The target is a ribosomal protein eL8/eL30/eS12/Gadd45 domain-containing protein from a Gemmatimonadota bacterium.

Target sequence: MENASGRARVLEMLGLAQRAGAVERGVDAARRAVREGRARLVLIAEDASAAQLKKITGLLEHRSVPCRVVGARDALGAAVGGPVLSAVAVTRREFAEPMLRHLQDGEGGRPEASGGR

Starting minibinder sequence: MSEEEERERERSSRLIDRLVQLMDRLERILKENPDLSSESRERIREMYRRLIFLIIEIIMRRRRR

A model of the two together, with the target as the first chain:
């Protein structure tokens, strides 16, 4: 299963996390959260702009914060009640850990998903 | 961190920079060619999506070690 349902589920969970104050919306806020050690998970839109992605990839290369791709920018923005967004950071572990399980199965040794369509 | 790990990190950072440059070029093609067919636009968007997934996979694969 290519995990499309897992990504949809994570977008729903983002709404709850945002209401709890556990989401930093947008690349600039996400970068700050990563730099300050507050980010537990960074979520990237599947159509993130090149300029926005460039801002954050160098930082993520030097940090241990998990990073995953989710749905389109408009779906990501809608999930957190905001504008079109290329990225968000989740700042609370109780939200980030279940999201990671839905996105790649946080159990160690999970086989890489096949390169399906 | 060993010297071999540092060299690999430098290579993957350069690869990521080049992949982001490709994304930027694809964005420009879409903006500068409004007359592209729906099929051509969708193919470019699919290439773009694949670049994002590849970049994130490169970053995450390195950190799983």
């Amino acid at each position: 299963m290519e995990n499309a349902s897992g990504r949809a589920r994570v977008l729903e969970m983002l709404g709850l996390a945002q209401r709890a104050g556990a989401v930093e919306r947008g690349v600039d806020a996400a970068r700050r959260a990563v730099r300050e050690g507050r980010a537990r998970l960074v979520l990237i839109a599947e159509d993130a702009s090149a300029a926005q992605l460039k801002k954050i990839t160098g930082l993520l290369e030097h940090r241990s914060v998990p990073c995953r791709v989710v749905g389109a920018r408009d779906a990501l923005g809608a999930a957190v009640g905001g504008p079109v967004l290329s990225a968000v950071a989740v700042t609370r572990r109780e939200f980030a850990e279940p999201m990671l399980r839905h996105l790649q199965d946080g159990e160690g040794g999970r086989p890489e998903a096949s390169g399906g369509r | 961190m060993s010297e071999e790990e540092e060299r690999e990190r430098e290579r993957s950072s350069r690869l990521i920079d080049r992949l982001v440059q490709l994304m930027d070029r694809l964005e420009r093609i879409l903006k500068e060619n409004p007359d592209l067919s729906s099929e051509s636009r969708e193919r470019i968007r699919e290439m773009y999506r694949r670049l994002i997934f590849l970049i994130i996979e490169i970053i995450m694969r390195r950190r799983r070690r």

All structures and changes in binding described here are computed predictions, and none has been measured in the laboratory.

The first variant carries R62I in the binder's second helix and is expected to be a stronger binder than the starting design. The arginine lies against target E61 and forms a salt bridge with it, whereas isoleucine keeps only the side-chain packing. The ion pair is evidently dispensable, perhaps because a compact hydrophobic residue can cover the aliphatic part of the glutamate without a long, flexible side chain having to be held still. This variant becomes the parent sequence.

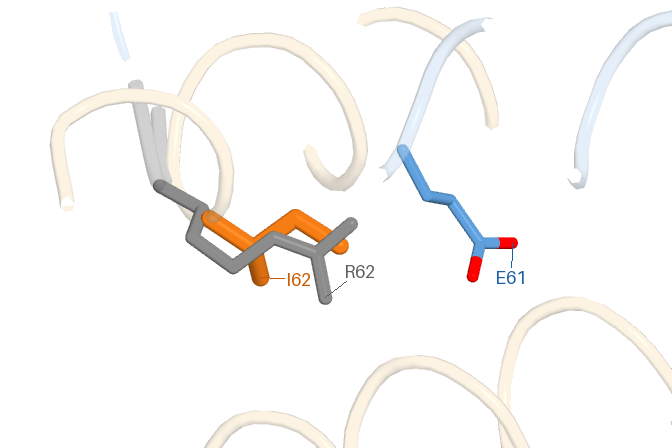
R62I beside target E61, with the old side chain in gray, the new one in orange and target residues in blue. These views use one predicted model apiece and draw its polar contacts as dashes; the text follows the consensus of the predictions, so the two can differ.

With I16M, in the first helix, the modelled interface deteriorates sharply. The isoleucine rests against T57 and E61 on a helix of the target, and methionine retains only E61. A rigid, branched side chain may fit between the two helices better than a flexible, linear one, although the small change in contacts hardly explains so large an effect. I16 is kept.

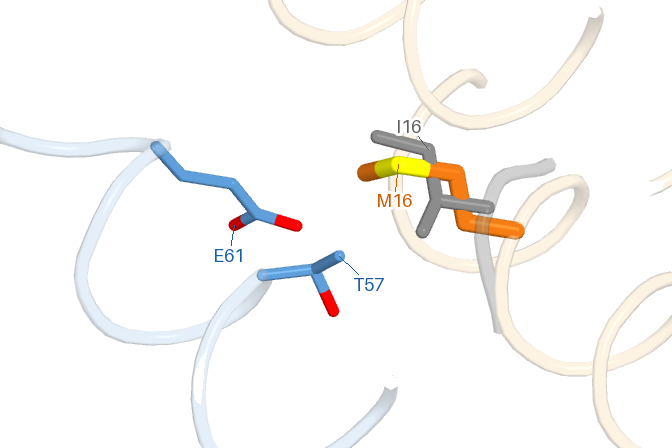
I16M shown with target T57 and E61.

M60S, in the second helix, is predicted to be tolerated, with little change from the parent sequence. Methionine packs against target P66 and C67, where a loop runs into a strand. Serine gives up this packing but hydrogen-bonds to the backbone of C67, and binder I59 also comes into contact with that cysteine. The gains plausibly offset the loss, and the replacement is not carried forward.

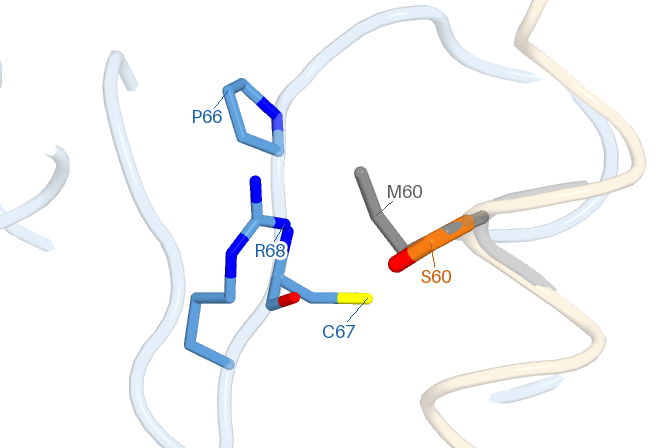
M60S shown with target P66, C67 and R68.

At the same position, M60I is predicted to be harmless but brings no clear gain. Isoleucine meets target R68 in place of P66 and C67, while binder R63 loses its packing against target R63 and S64. Since methionine, serine and isoleucine fare alike through different contacts, position 60 appears to be permissive. The parent sequence is unchanged.

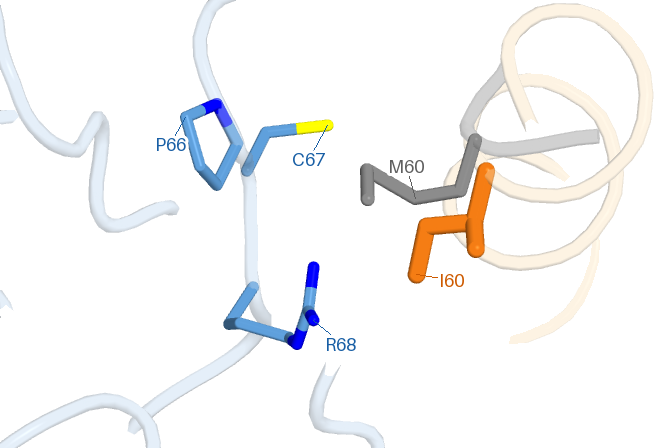
M60I shown with target P66, C67 and R68.

The charge reversal R61D is expected to leave binding about the same. Neither arginine nor aspartate at this position of the second helix makes a lasting contact with the target, which probably explains why the sign of the charge matters so little. The binder keeps R61.

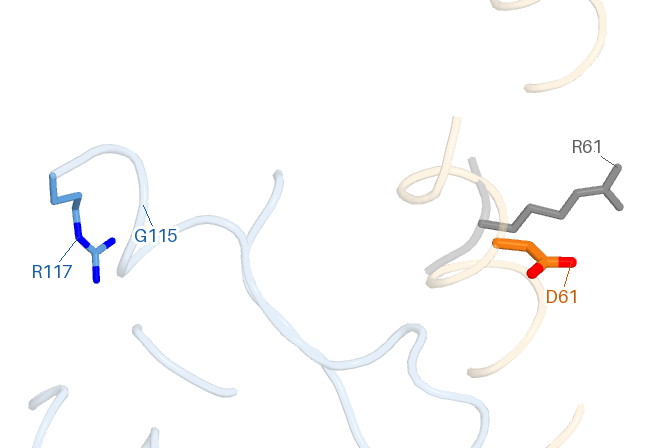
R61D shown with target G115 and R117.

Together, E8M and I62L are also predicted to be tolerated, without a clear advantage. Position 8, early in the first helix, has no consistent partner on the target as either glutamate or methionine. Leucine at 62 lies against target E61 just as isoleucine does, which suggests that either aliphatic shape can serve there. Neither replacement is retained.

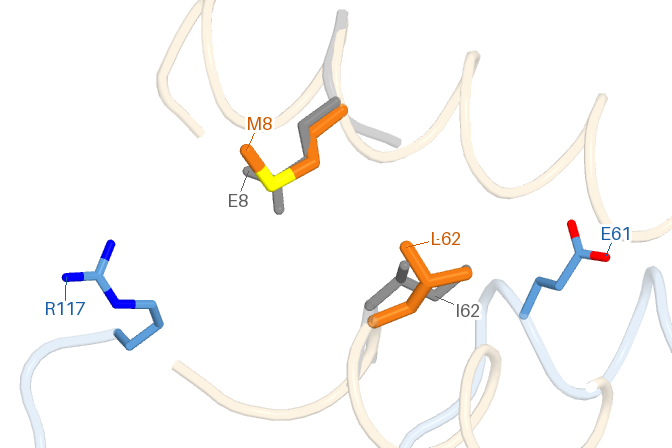
I62L and E8M shown with target E61 and R117.

The variant combining R49L and R63S is expected to be a much weaker binder. In the parent sequence, these arginines sit far apart along the second helix: R49 packs against target E46 and forms a salt bridge with it, and binder R63 lies on the loop residues R63 and S64 of the target. The variant cannot be placed on the target with confidence, so its new contacts are unknown. Changing two separate points of attachment may leave the helix poorly anchored, but the effect cannot be assigned to either replacement, and both are discarded.

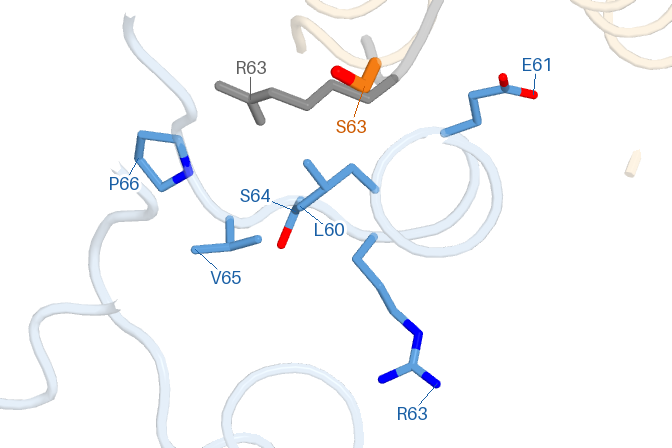
R63S, with the variant laid onto the parent's pose, shown with target L60, E61 and the stretch from R63 to P66.

E27I, in the first helix, is predicted to be highly damaging. The glutamate touches target A50 and hydrogen-bonds to its backbone. Isoleucine cannot form that bond and makes no stable contact of its own. Elsewhere, binder I16 loses target E61 and binder R63 gains target V65. Backbone amides at the beginning of a helix often lack partners, so a carboxylate is probably well suited to this spot on the target helix. E27 stays.

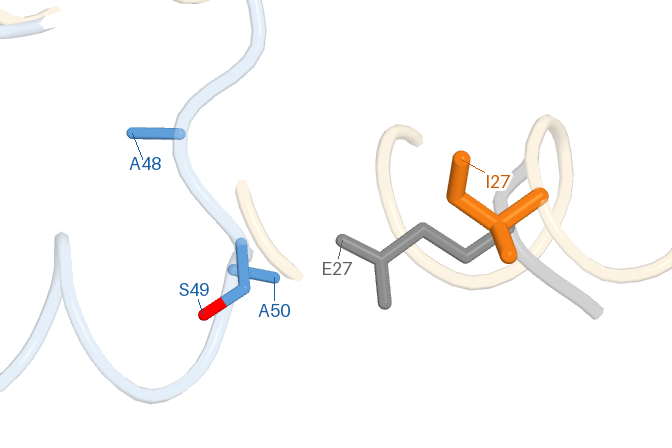
E27I shown with target A48, S49 and A50.

When the binder receives E46K and M60F, the modelled interface deteriorates. Binder E46 only grazes target M1, and lysine has no persistent contact. Phenylalanine at 60 loses the packing against target P66 and C67 and, unlike serine or isoleucine, finds nothing in exchange. The ring may be a poor fit, but the charge reversal at 46 could also be responsible. The pair is not adopted.

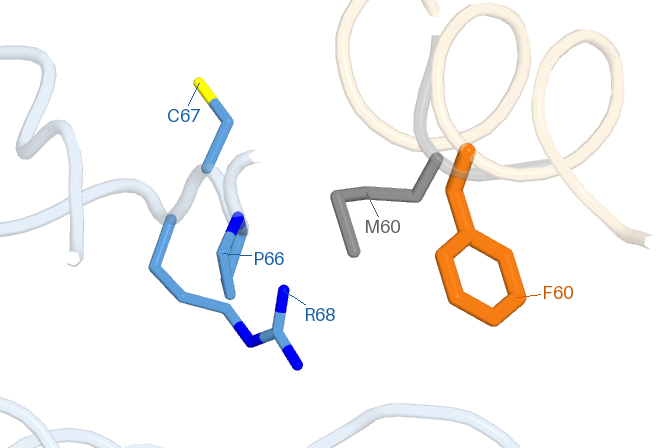
M60F shown with target P66, C67 and R68.

Introducing two tyrosines, E46Y and R49Y, is predicted to be very harmful. Binder position 46 loses its marginal contact with target M1. Y49 still packs against target E46, but a neutral side chain cannot maintain the salt bridge. Both variants that replace R49 thus fare badly, which is consistent with a preference for arginine beside this acidic loop, although each includes a second replacement that may account for the result. The parent sequence again stands.

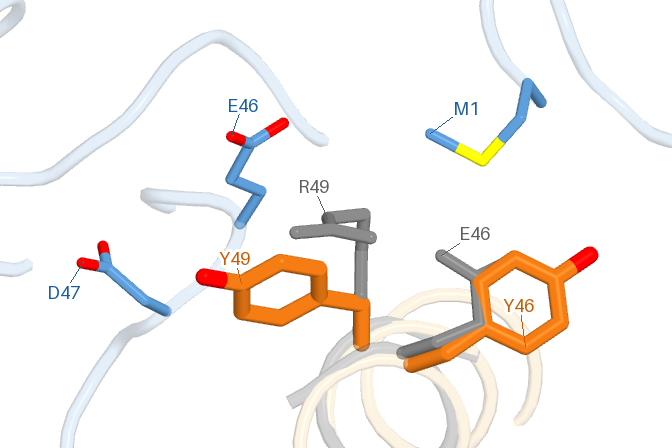
R49Y and E46Y shown with target M1, E46 and D47.

S13K, in the first helix, is expected to give a weaker binder. Serine donates a hydrogen bond to target E61, whereas lysine merely lies against that residue and forms no salt bridge despite its complementary charge. The likely explanation is geometric: a short hydroxyl side chain meets the glutamate at the proper distance, and the longer lysine does not. S13 is retained.

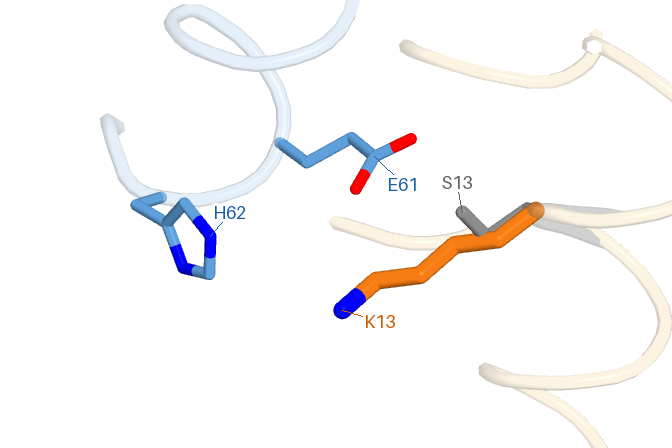
S13K shown with target E61 and H62.

Shortening a side chain in the second helix with I59V is predicted to be harmless, leaving the design about level with the parent sequence. Isoleucine contacts T57, L60 and E61 on the target helix. Valine keeps T57 and L60 but no longer reaches E61, and binder I16 also loses touch with that glutamate. The packing against T57 and L60 seems sufficient to preserve the fit, but the replacement offers no gain and is set aside.

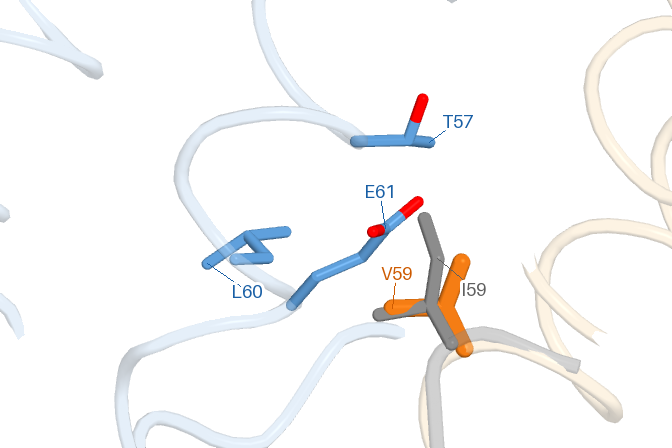
I59V shown with target T57, L60 and E61.

The modelled interface deteriorates severely with Y48F and E57S, both in the second helix. Y48 lies against target D47 and A48 and hydrogen-bonds to the backbone of A48 and A50, while binder E57 has no regular contact with the target. No reliable binding position emerges for the variant. Removal of the tyrosine hydroxyl is a plausible cause, since it would leave a nonpolar ring facing polar backbone groups. However, serine is less favorable to a helix than glutamate and may contribute as well. Neither replacement is kept.

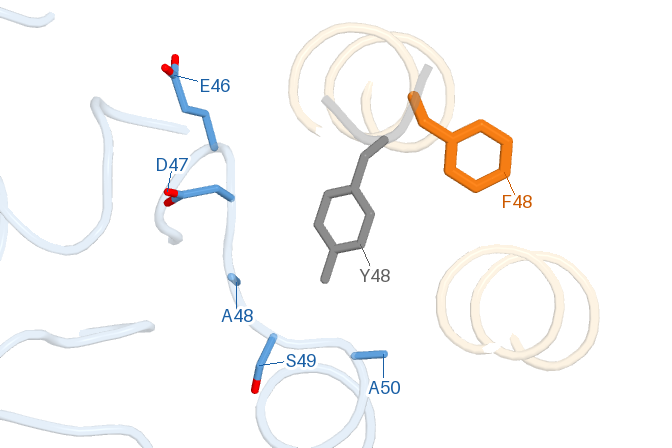
Y48F, with the variant laid onto the parent's pose, shown with target residues E46 to A50.

The combination of I59L and R63Q is predicted to be advantageous. Leucine preserves the contacts with target T57, L60 and E61 and extends to C67, bridging the target's helix and strand. Glutamine exchanges the arginine's packing against target R63 and S64 for hydrogen bonds to the backbone of target L60, R63 and V65. Binder F53 also gains target R7, while binder I16 loses E61 and binder M60 loses C67. A neutral amide that can both donate and accept hydrogen bonds should suit the exposed backbone where the target helix ends, and leucine may fill the adjacent space better, but their contributions cannot be separated. Both enter the parent sequence.

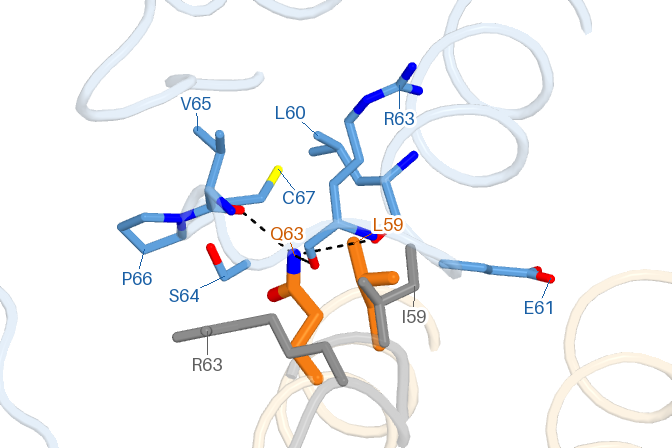
R63Q and I59L shown with target L60, E61 and the stretch from R63 to C67.

V20E in the first helix, paired with I55A in the second, is expected to make a far weaker binder. In the parent sequence, V20 packs against target A50 and I55 against target L53. The variant has no dependable modelled position on the target. Placing a charge at one hydrophobic contact while truncating another probably disrupts the nonpolar center of the interface, though either replacement might dominate. V20 and I55 both remain.

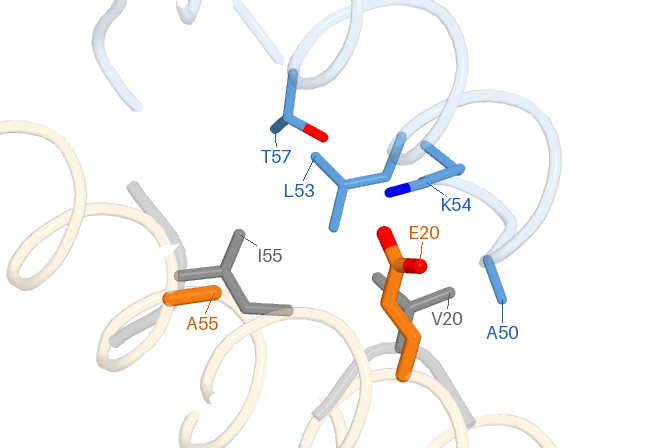
V20E and I55A, with the variant laid onto the parent's pose, shown with target A50, L53, K54 and T57.

With Y48H and I52V, the modelled interface improves. Histidine lacks the tyrosine's hydrogen bonds to the target backbone and only brushes the segment from D47 to A50. Valine keeps the isoleucine's contacts with target E46 and V69, gives up D47 and A48, and gains L53. Binder E27 additionally meets target S49, while binder R49 loses its salt bridge to target E46. The smaller side chains may let the binder settle more snugly against the target's nonpolar surface, although neither is tested alone. The result also shows that the Y48 hydrogen bonds and the R49 salt bridge are dispensable in this setting, so their loss may not fully explain the earlier setbacks. Both replacements are carried forward.

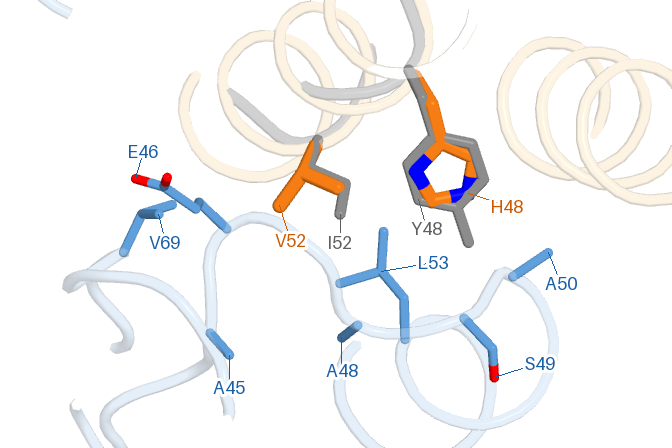
I52V and Y48H shown with target A45, E46, A48, S49, A50, L53 and V69.

This variant is the best overall. It carries Y48H, I52V, I59L, R62I and R63Q, has a confidently modelled interface, and is expected to be a much stronger binder than the starting design.

Final minibinder sequence: MSEEEERERERSSRLIDRLVQLMDRLERILKENPDLSSESRERIREMHRRLVFLIIEILMRIQRR

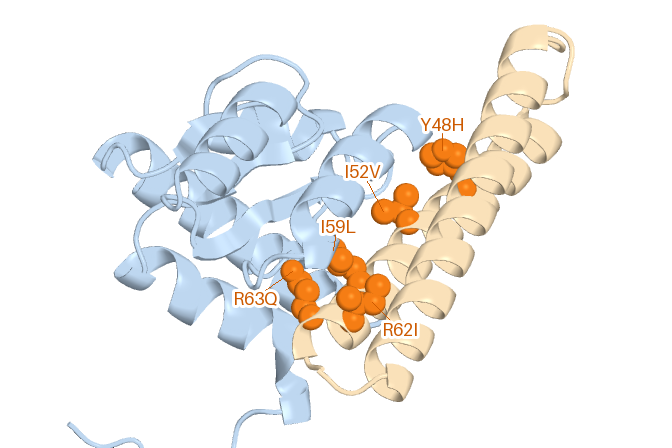
The final complex, with the target in pale blue, the binder in pale orange and the side chains that differ from the start as orange spheres.

Against this target, the predictions favor a hydrophobic center bordered by well-placed hydrogen bonds. Binder V20 and M23 cover target A50, with M23 also reaching L53, while V52, F53, I55 and I56 pack onto a surface that includes target I44, L53, C67 and V69. Leucine at binder position 59 links the target's helix and strand, and isoleucine or leucine at 62 suits target E61. At the borders, the favored residues are serine at 13 for target E61, glutamate at 27 for the backbone of target A50, and glutamine at 63, tested together with L59, for the backbone of the target loop leading to V65. The evidence from paired replacements also supports keeping arginine at 49 and a ring with a polar group at 48, while binder positions 8, 60 and 61 allow some freedom.

The predictions argue against methionine at binder position 16, lysine at 13 and a hydrophobic residue such as isoleucine at 27, and against adding charge to the nonpolar center while removing packing from it. They give little reason to pursue salt bridges for their own sake, since the favored design does without those to both E46 and E61 of the target and relies on close packing and hydrogen bonds, most of them to the target's backbone.